# Reshaping a nanobody against a STAS domain-containing protein

The nanobody covers a patch of the target, a STAS domain-containing protein from the FCB group of bacteria, where methionine-bearing strands lie beside a charged helix and the loop that follows it.

Target sequence: MYMAMNERMVNGVMVIELSGKFLNDPQVSDFVDRFSDLKESGAYKVVTDLGGVNYISSAGVGALVGGAKSLREDSGDLKLANLSERTENVLISRLGSVFNIFHTVDEAVNSF

Starting nanobody: QVQLQESGGGLVQPGGSLRLSCAASGSTFRIFAMGWYRQTPGNQRELVATINDEGHTLYADSLKGRFTISRENAENTVYLQMNSLKPEDTAIYYCKYVVVDSRGRLVDYWGQGTQVTVSS

The predicted pose of the binder on its target:
């Protein structure tokens, strides 16, 4: 299965659920486009739920980094939650200080 | 299901003003955000302005100062006041609502568009 993406609001926080493989195209482009749309609509507190993501490329990591930087410029953040073991190893080993990472979506939502 | 109706478009001379409105009707819904986008032939739809449920506004940089977005919550209506109009503002203007449905999911609704034409 390719990546699926679903958005929901939880206590004023935008939760973006991702599942599948977070590759270059079209998965990264679709995420970047939808993220841009949500930010344009005024979503500045964002959690990405990565519990269903079984692979993430360097382009996918770059999109998450770019999203976090973009939101932080406007006093928001893009936080990560519910990482799989494989995804966690990629993100924490090189970029652990870049992201605010939480075990559960609820913990990430409540940190805002 | 939500239905959007734009109004207020038309023909206006350079330097003139128009006020667009977009009203939402339909089933029970909660609105997270409202906005205006515009499109010219052969180009992508581009941001004009948005306003969210906390009143935070965002405008395209090139339009800052000439356009003002506002909302009337009691009527589920968003407005775009367009002043000092230029021929470059000629486009189809679309309203967009981002709605939270009964399951908490976000759903985008688009209007059918209203033409704005600025010419001498």
């Amino acid at each position: 299965m390719y990546m699926a993406m679903n958005e929901r609001m939880v206590n004023g926080v935008m939760v973006i659920e991702l599942s599948g493989k977070f590759l270059n195209d079209p998965q990264v482009s679709d995420f970047v486009d939808r993220f841009s749309d949500l930010k344009e609509s005024g979503a500045y507190k964002v959690v990405t739920d990565l519990g269903g993501v079984n692979y993430i490329s360097s382009a996918g990591v770059g999109a998450l980094v770019g999203g976090a930087k973009s939101l932080r410029e406007d006093s928001g953040d893009l936080k990560l939650a519910n990482l799989s073991e494989r995804t966690e190893n990629v993100l924490i080993s090189r970029l652990g200080s870049v992201f605010n990472i939480f075990h559960t979506v609820d913990e990430a939502v409540n940190s805002f | 299901q939500v239905q959007l109706q734009e109004s207020g478009g038309g023909l206006v001379q350079p330097g003139g003003s128009l006020r667009l409105s977009c009203a939402a009707s339909g089933s029970t819904f909660r609105i997270f955000a409202m906005g205006w986008y515009r499109q010219t032939p052969g180009n992508q739809r581009e941001l004009v302005a948005t306003i969210n449920d906390e009143g935070h506004t965002l405008y395209a940089d090139s339009l800052k100062g000439r356009f003002t977005i506002s909302r009337e919550n009691a009527e589920n209506t968003v407005y775009l006041q367009m002043n000092s109009l230029k021929p470059e503002d000629t486009a189809i203007y679309y309203c967009k609502y981002v709605v939270v449905d009964s399951r908490g999911r976000l759903v985008d609704y688009w209007g059918q568009g209203t033409q704005v034409t600025v010419s001498s």

All structures and changes in binding here are computed predictions, unconfirmed by measurement. Numbering runs sequentially along each chain, without an antibody scheme.

At the start, the binder's CDR3 meets the target's strand residues E7, M9 and M14, its CDR2 covers the helix end and loop from E40 to Y44, and its CDR1 touches both regions.

## Trial 1: V100I

The binder's V100, in CDR3, rests against the target's M9. Once V100I is made, the binder is predicted to grip about as tightly as the starting design. Isoleucine still touches only M9, so its extra carbon seems to add little. Valine stays.

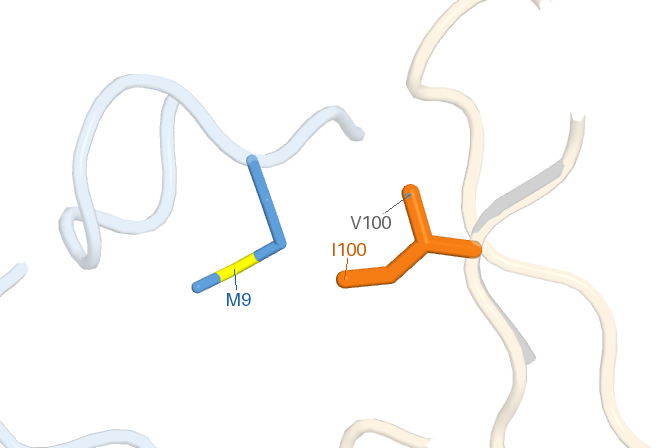
V100I beside target M9, with the old side chain gray, the new one orange and target residues blue. Only one of the repeated predictions is pictured each time, with dashes for its possible hydrogen bonds; the text counts only contacts that most of the models share.

## Trial 2: L58Y

In CDR2, L58 only grazes the target's E40 and Y44. With L58Y, the binder is expected to bind much as before. Tyrosine leans on E40, but the binder's Y37 loses its hydrogen bond to that residue, perhaps cancelling any gain. Leucine stays.

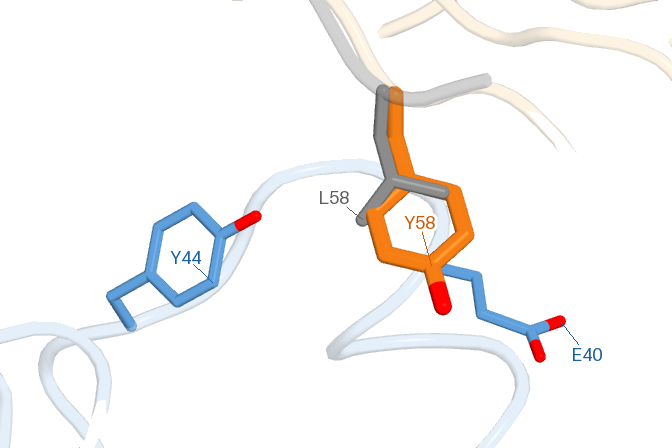
L58Y with target E40 and Y44.

## Trial 3: A33S and L58I

A33S changes a CDR1 alanine lying against the target's S41, while L58I replaces the leucine near E40 and Y44. Owing to the pair, the modelled complex strengthens, making this the best design so far.

Serine keeps the S41 contact and adds a hydrogen bond to its backbone. Isoleucine settles against E40 without costing the binder's Y37 its bond. Either substitution, or both, could explain the gain.

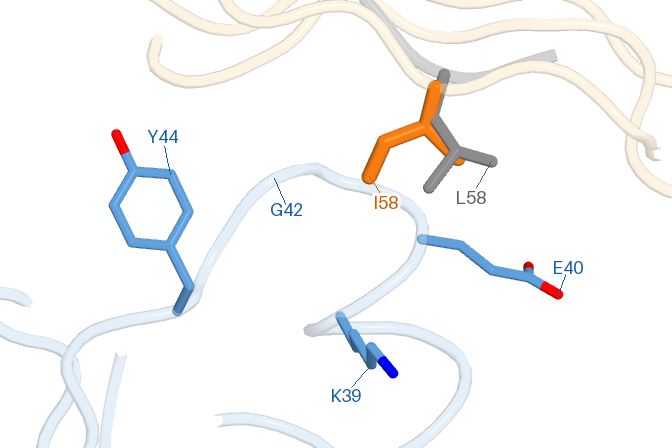
L58I with target K39, E40, G42 and Y44.

## Trial 4: L106R

In CDR3, L106 lies against the target's E7, M9 and M14. The predicted binding outlook for L106R is negative, and leucine stays.

Arginine forms salt bridges with the target's E7 and D37 and touches L38, but leaves both methionines. Nearby charges also change partners: the binder's K96 pairs with D37, while its D108 loses a salt bridge to the target's R34 and approaches the like-charged D37. The new charge pairs probably fail to repay the lost nonpolar packing.

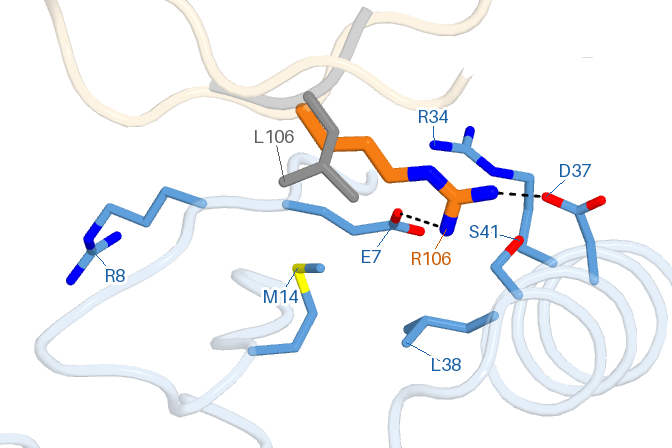
L106R among target E7, M14, R34, D37 and L38.

## Trial 5: L106N

L106N puts a small amide in place of the same leucine beside the target's methionines. Predicted binding comes out far weaker than for the best design so far, and the variant is dropped. No reliable pose emerges, but a polar group plausibly suits these nonpolar neighbors poorly.

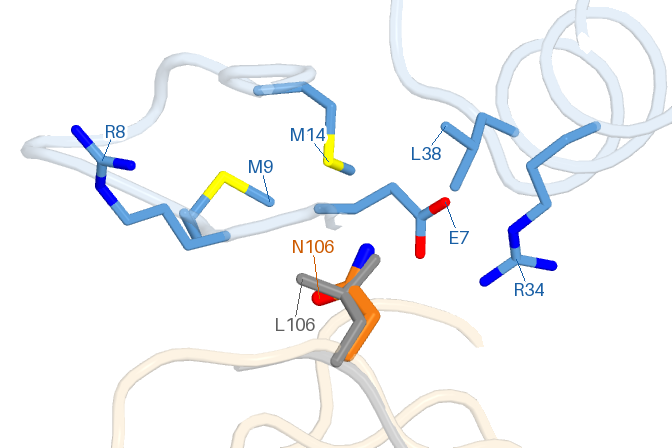
L106N laid onto the earlier design's pose, near target E7, M9 and M14.

## Trial 6: H56R

In CDR2, H56 rests on the target's Y44. The H56R variant is predicted to gain affinity and becomes the best design so far.

Arginine touches the target's G42 and reaches D74 for a salt bridge. The binder's E54 now meets Y44, while its F32 leaves G42. The longer, charged side chain may help this edge settle, though which contact matters is unclear.

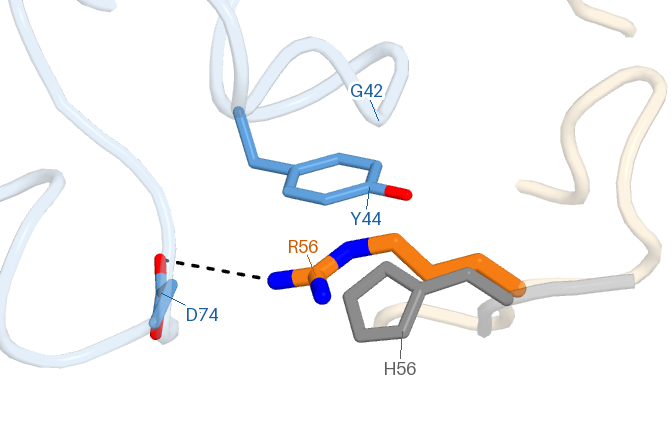
H56R with target G42, Y44 and D74.

## Trial 7: F32Q and I58N

The CDR1 ring of F32 spans the target's M9, M14, S41 and A43, and the binder's I58 touches E40. Once F32Q and I58N are made, the binder is predicted to grip far more loosely than the best design so far. Neither is kept.

Glutamine retains only M9. Asparagine hydrogen-bonds to the E40 backbone, but CDR2 loses its Y44 contact and D74 salt bridge. Removing the ring is a likely cause, although I58N may contribute.

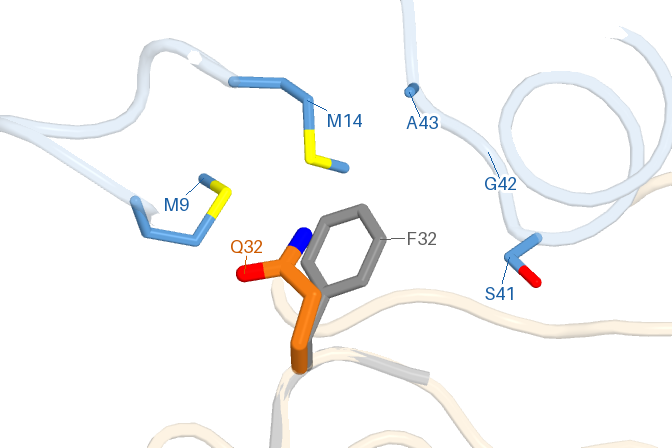
F32Q with target M9, M14, S41, G42 and A43.

## Trial 8: F32A and R56V

F32A trims that ring to a methyl group, and R56V removes the arginine paired with the target's D74. With both, the binder is expected to bind far less avidly, so they are discarded. The variant cannot be placed with confidence. A gap over the methionines is plausible, but the two effects cannot be separated.

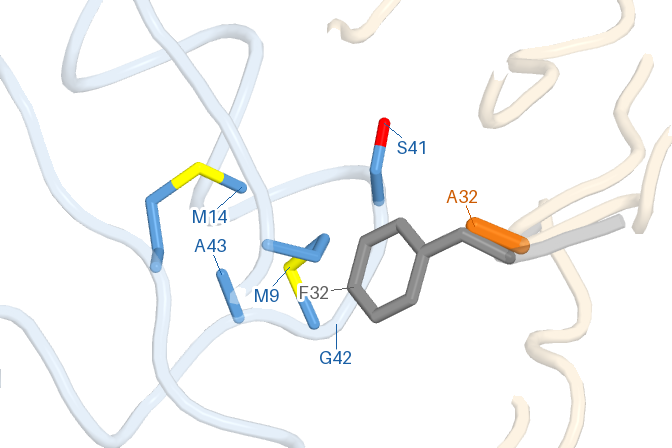
F32A with target M9, M14, S41, G42 and A43.

## Trial 9: F29G and L106V

F29, in CDR1, has no lasting target contact. The binder's L106 touches the target's E7 and M14 and shares a backbone hydrogen bond with E7. Owing to F29G and L106V, the computed complex strengthens, and both join the best design so far.

Glycine likewise finds no steady partner. Valine keeps leucine's contacts and adds the target's R8, and the binder's F32 regains G42. The gain comes even though R56 loses its D74 salt bridge and E54 its packing on Y44. Valine favors extended backbones and may fit the target's strand better, but F29G could also help by reshaping CDR1.

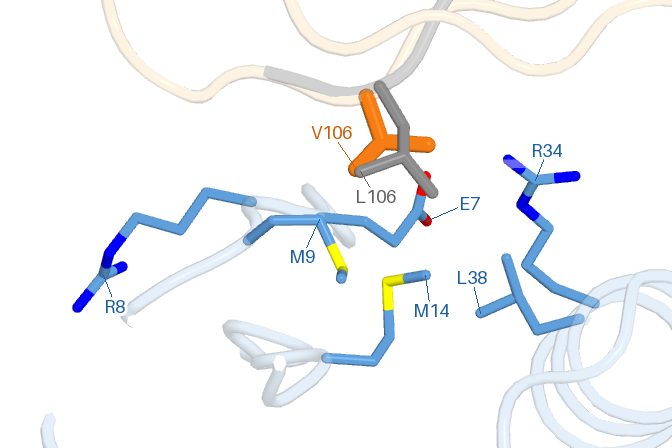
L106V among target E7, R8, M9 and M14.

## Trial 10: F32N

The binder's F32 now touches the target's M9, M14, S41, G42 and A43. For F32N, the predicted binding outlook is strongly negative, and phenylalanine stays. There is no dependable pose to inspect, but this lone substitution isolates position 32. A short amide probably cannot replace a broad ring spanning strands and loop.

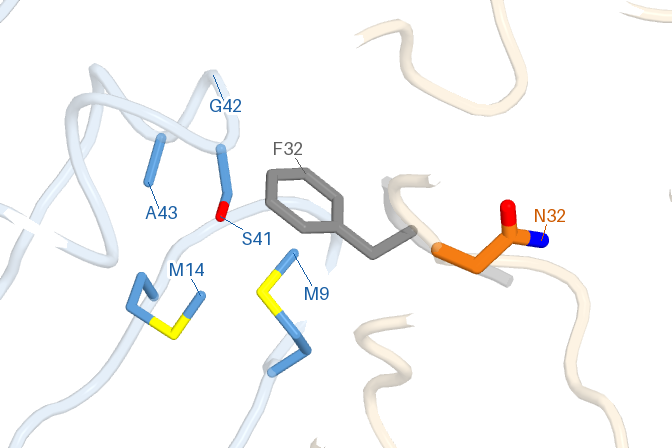
F32N laid onto the earlier design's pose, near target M9, M14 and S41.

## Trial 11: S33G and V106L

The binder's S33 hydrogen-bonds to the target's S41 backbone, and its V106 touches E7, R8 and M14. With S33G and V106L, computed binding comes out weaker than for the best design so far, and neither is kept. Glycine loses the hydrogen bond and hardly reaches S41, while leucine gives up R8. Either loss could be responsible.

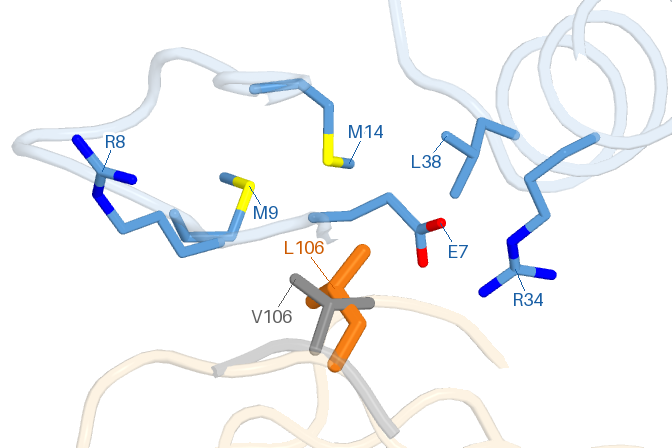
V106L among target E7, R8, M9 and M14.

## Trial 12: S33Y and E54F

Aromatic rings replace two hydrogen-bonding binder residues: S33, bonded to the target's S41, and E54 in CDR2, bonded to Y44. The variant is predicted to lose much of its affinity and is set aside. Without a trustworthy pose the cause is uncertain, though tyrosine may be too bulky beside S41.

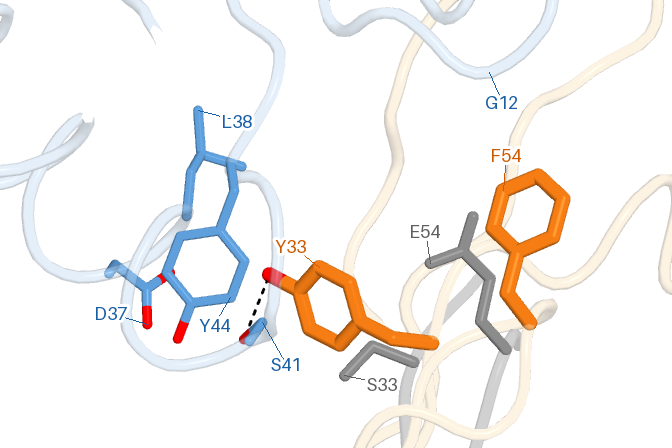
S33Y and E54F with target D37, L38, S41 and Y44.

## Trial 13: R56I and G104D

The binder's R56 now rests on the target's Y44, and G104 in CDR3 shares a backbone hydrogen bond with M9. Once R56I and G104D are made, the binder is predicted to grip about as tightly as the best design so far, which stands. Both contacts survive, suggesting that position 56 needs no positive charge here, unless the two substitutions offset each other.

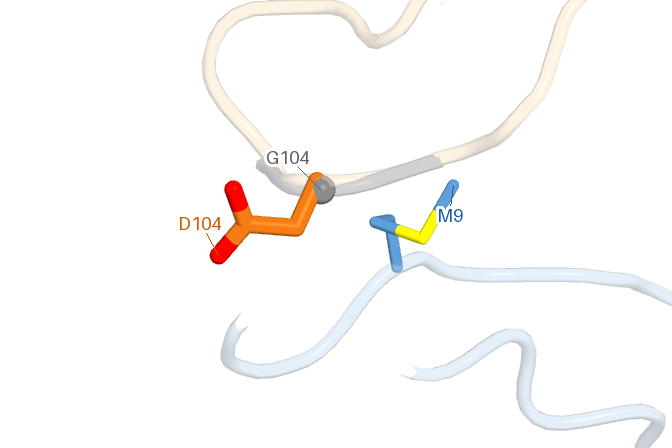
G104D beside target M9.

## Trial 14: F32Q and N52G

F32Q removes the ring over the target's methionines, and N52G removes a CDR2 side chain hydrogen-bonded to the target's G42 backbone. With both, the binder is expected to bind far less avidly, and neither is kept.

The modelled binder sits differently, with Q32 against the target's V65 and the G52 backbone bonded to S97. Losing two central contacts together probably unseats the original pose.

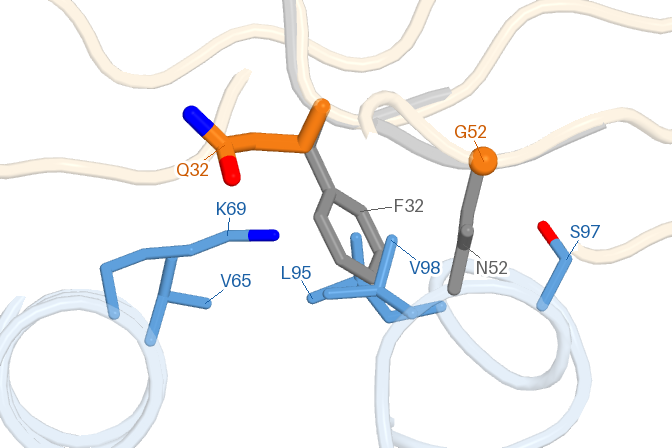
F32Q and N52G near target V65 and S97, with the old binder laid onto the new pose.

## Trial 15: R105L

In CDR3, R105 only brushes the target's E7 and R8. After R105L, the modelled complex stays about as stable as before, and arginine remains. Leucine makes equally little contact, which probably explains why the lost charge hardly matters.

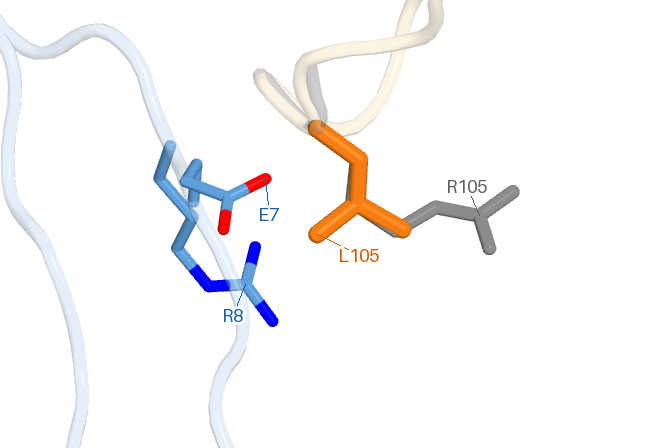
R105L beside target E7 and R8.

## Trial 16: G104M

The binder's G104 holds the target's M9 backbone to backbone. The predicted binding outlook for G104M is neutral, so glycine stays. The hydrogen bond persists, presumably because it needs no particular side chain. Elsewhere, the binder's E54 gains packing against Y44, with no evident benefit.

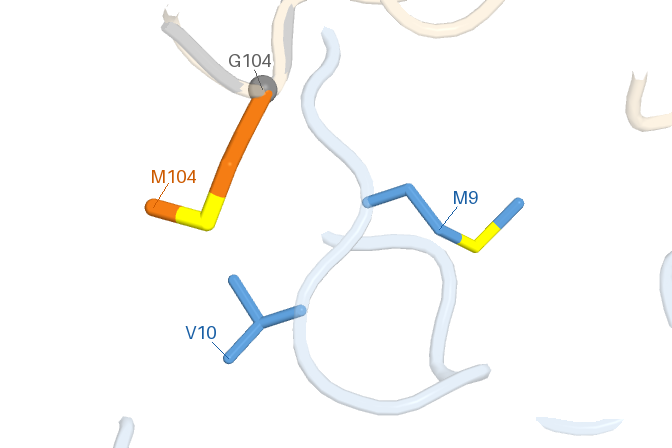
G104M beside target M9 and V10.

## Trial 17: R105N

R105N replaces the arginine skimming the target's E7 and R8 with a short amide. Computed binding comes out about equal to the best design so far, which is unchanged. Asparagine also scarcely meets them, suggesting that this side chain contributes little.

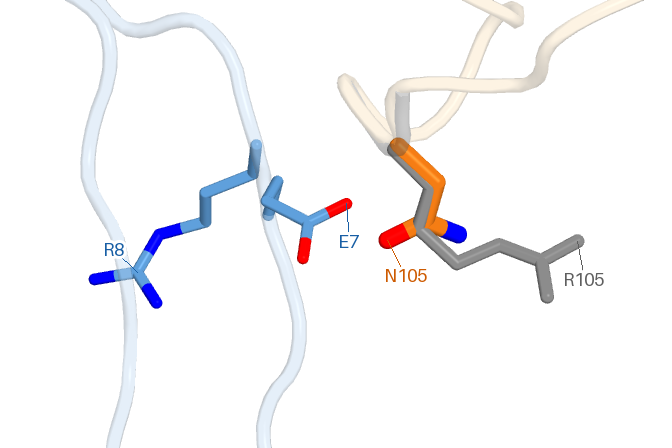
R105N beside target E7 and R8.

## Trial 18: G104V and V106L

The binder's G104 and V106 make backbone hydrogen bonds with the target's M9 and E7, respectively. The variant with G104V and V106L is predicted to lose affinity and is dropped.

V104 keeps its bond, but L106 loses both the E7 bond and the R8 contact, and the binder's F32 leaves G42. Since position 104 tolerates other residues and trial 11 also includes V106L, leucine is the likelier cause, though it is never tested alone.

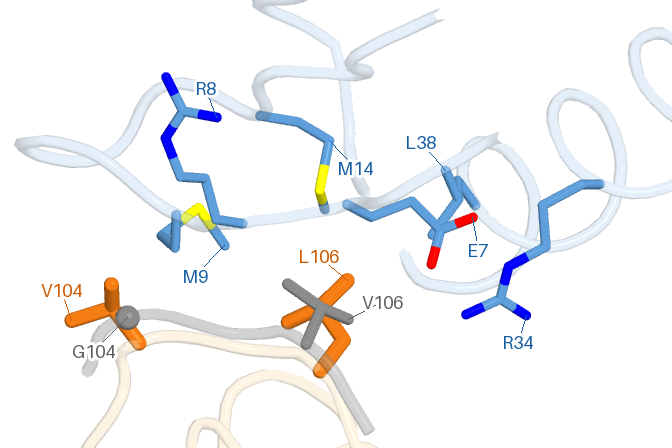
G104V and V106L among target E7, R8, M9 and M14.

## What this target wants from a binder

The best design overall comes from trial 9. It carries F29G, A33S, H56R, L58I and L106V, and is predicted to bind far better than the start, with a confidently modelled interface.

Final nanobody: QVQLQESGGGLVQPGGSLRLSCAASGSTGRIFSMGWYRQTPGNQRELVATINDEGRTIYADSLKGRFTISRENAENTVYLQMNSLKPEDTAIYYCKYVVVDSRGRVVDYWGQGTQVTVSS

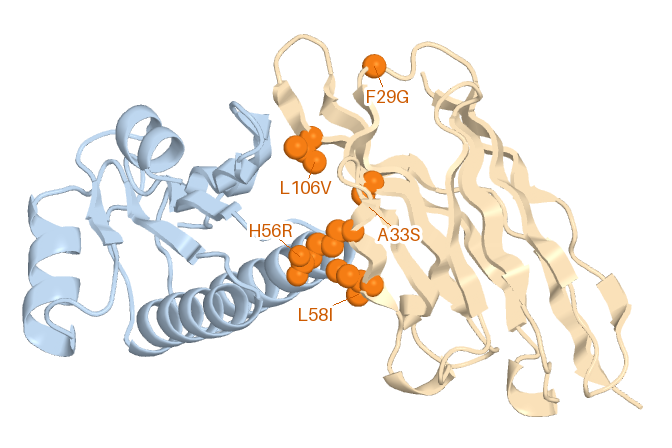
The whole final complex, with the target pale blue, the binder pale orange and side chains that differ from the start as orange spheres.

The predictions most clearly favor phenylalanine at binder position 32, spanning the target's M9, M14 and S41 to A43, and a nonpolar residue at 106, probably best as valine. On evidence from paired substitutions, they also favor a small hydrogen-bonding serine at 33 and isoleucine at 58 against the target's E40. The best model retains hydrogen bonds from the binder's Y37 and T50 to E40, and from its N52 to G42.

Arginine is favored over histidine at 56, although its salt bridge appears dispensable. Positions 100, 104 and 105 tolerate some variety without predicted gain. The predictions argue against small or polar residues at 32, polar or charged ones at 106 and, less certainly, glycine or a bulky ring at 33.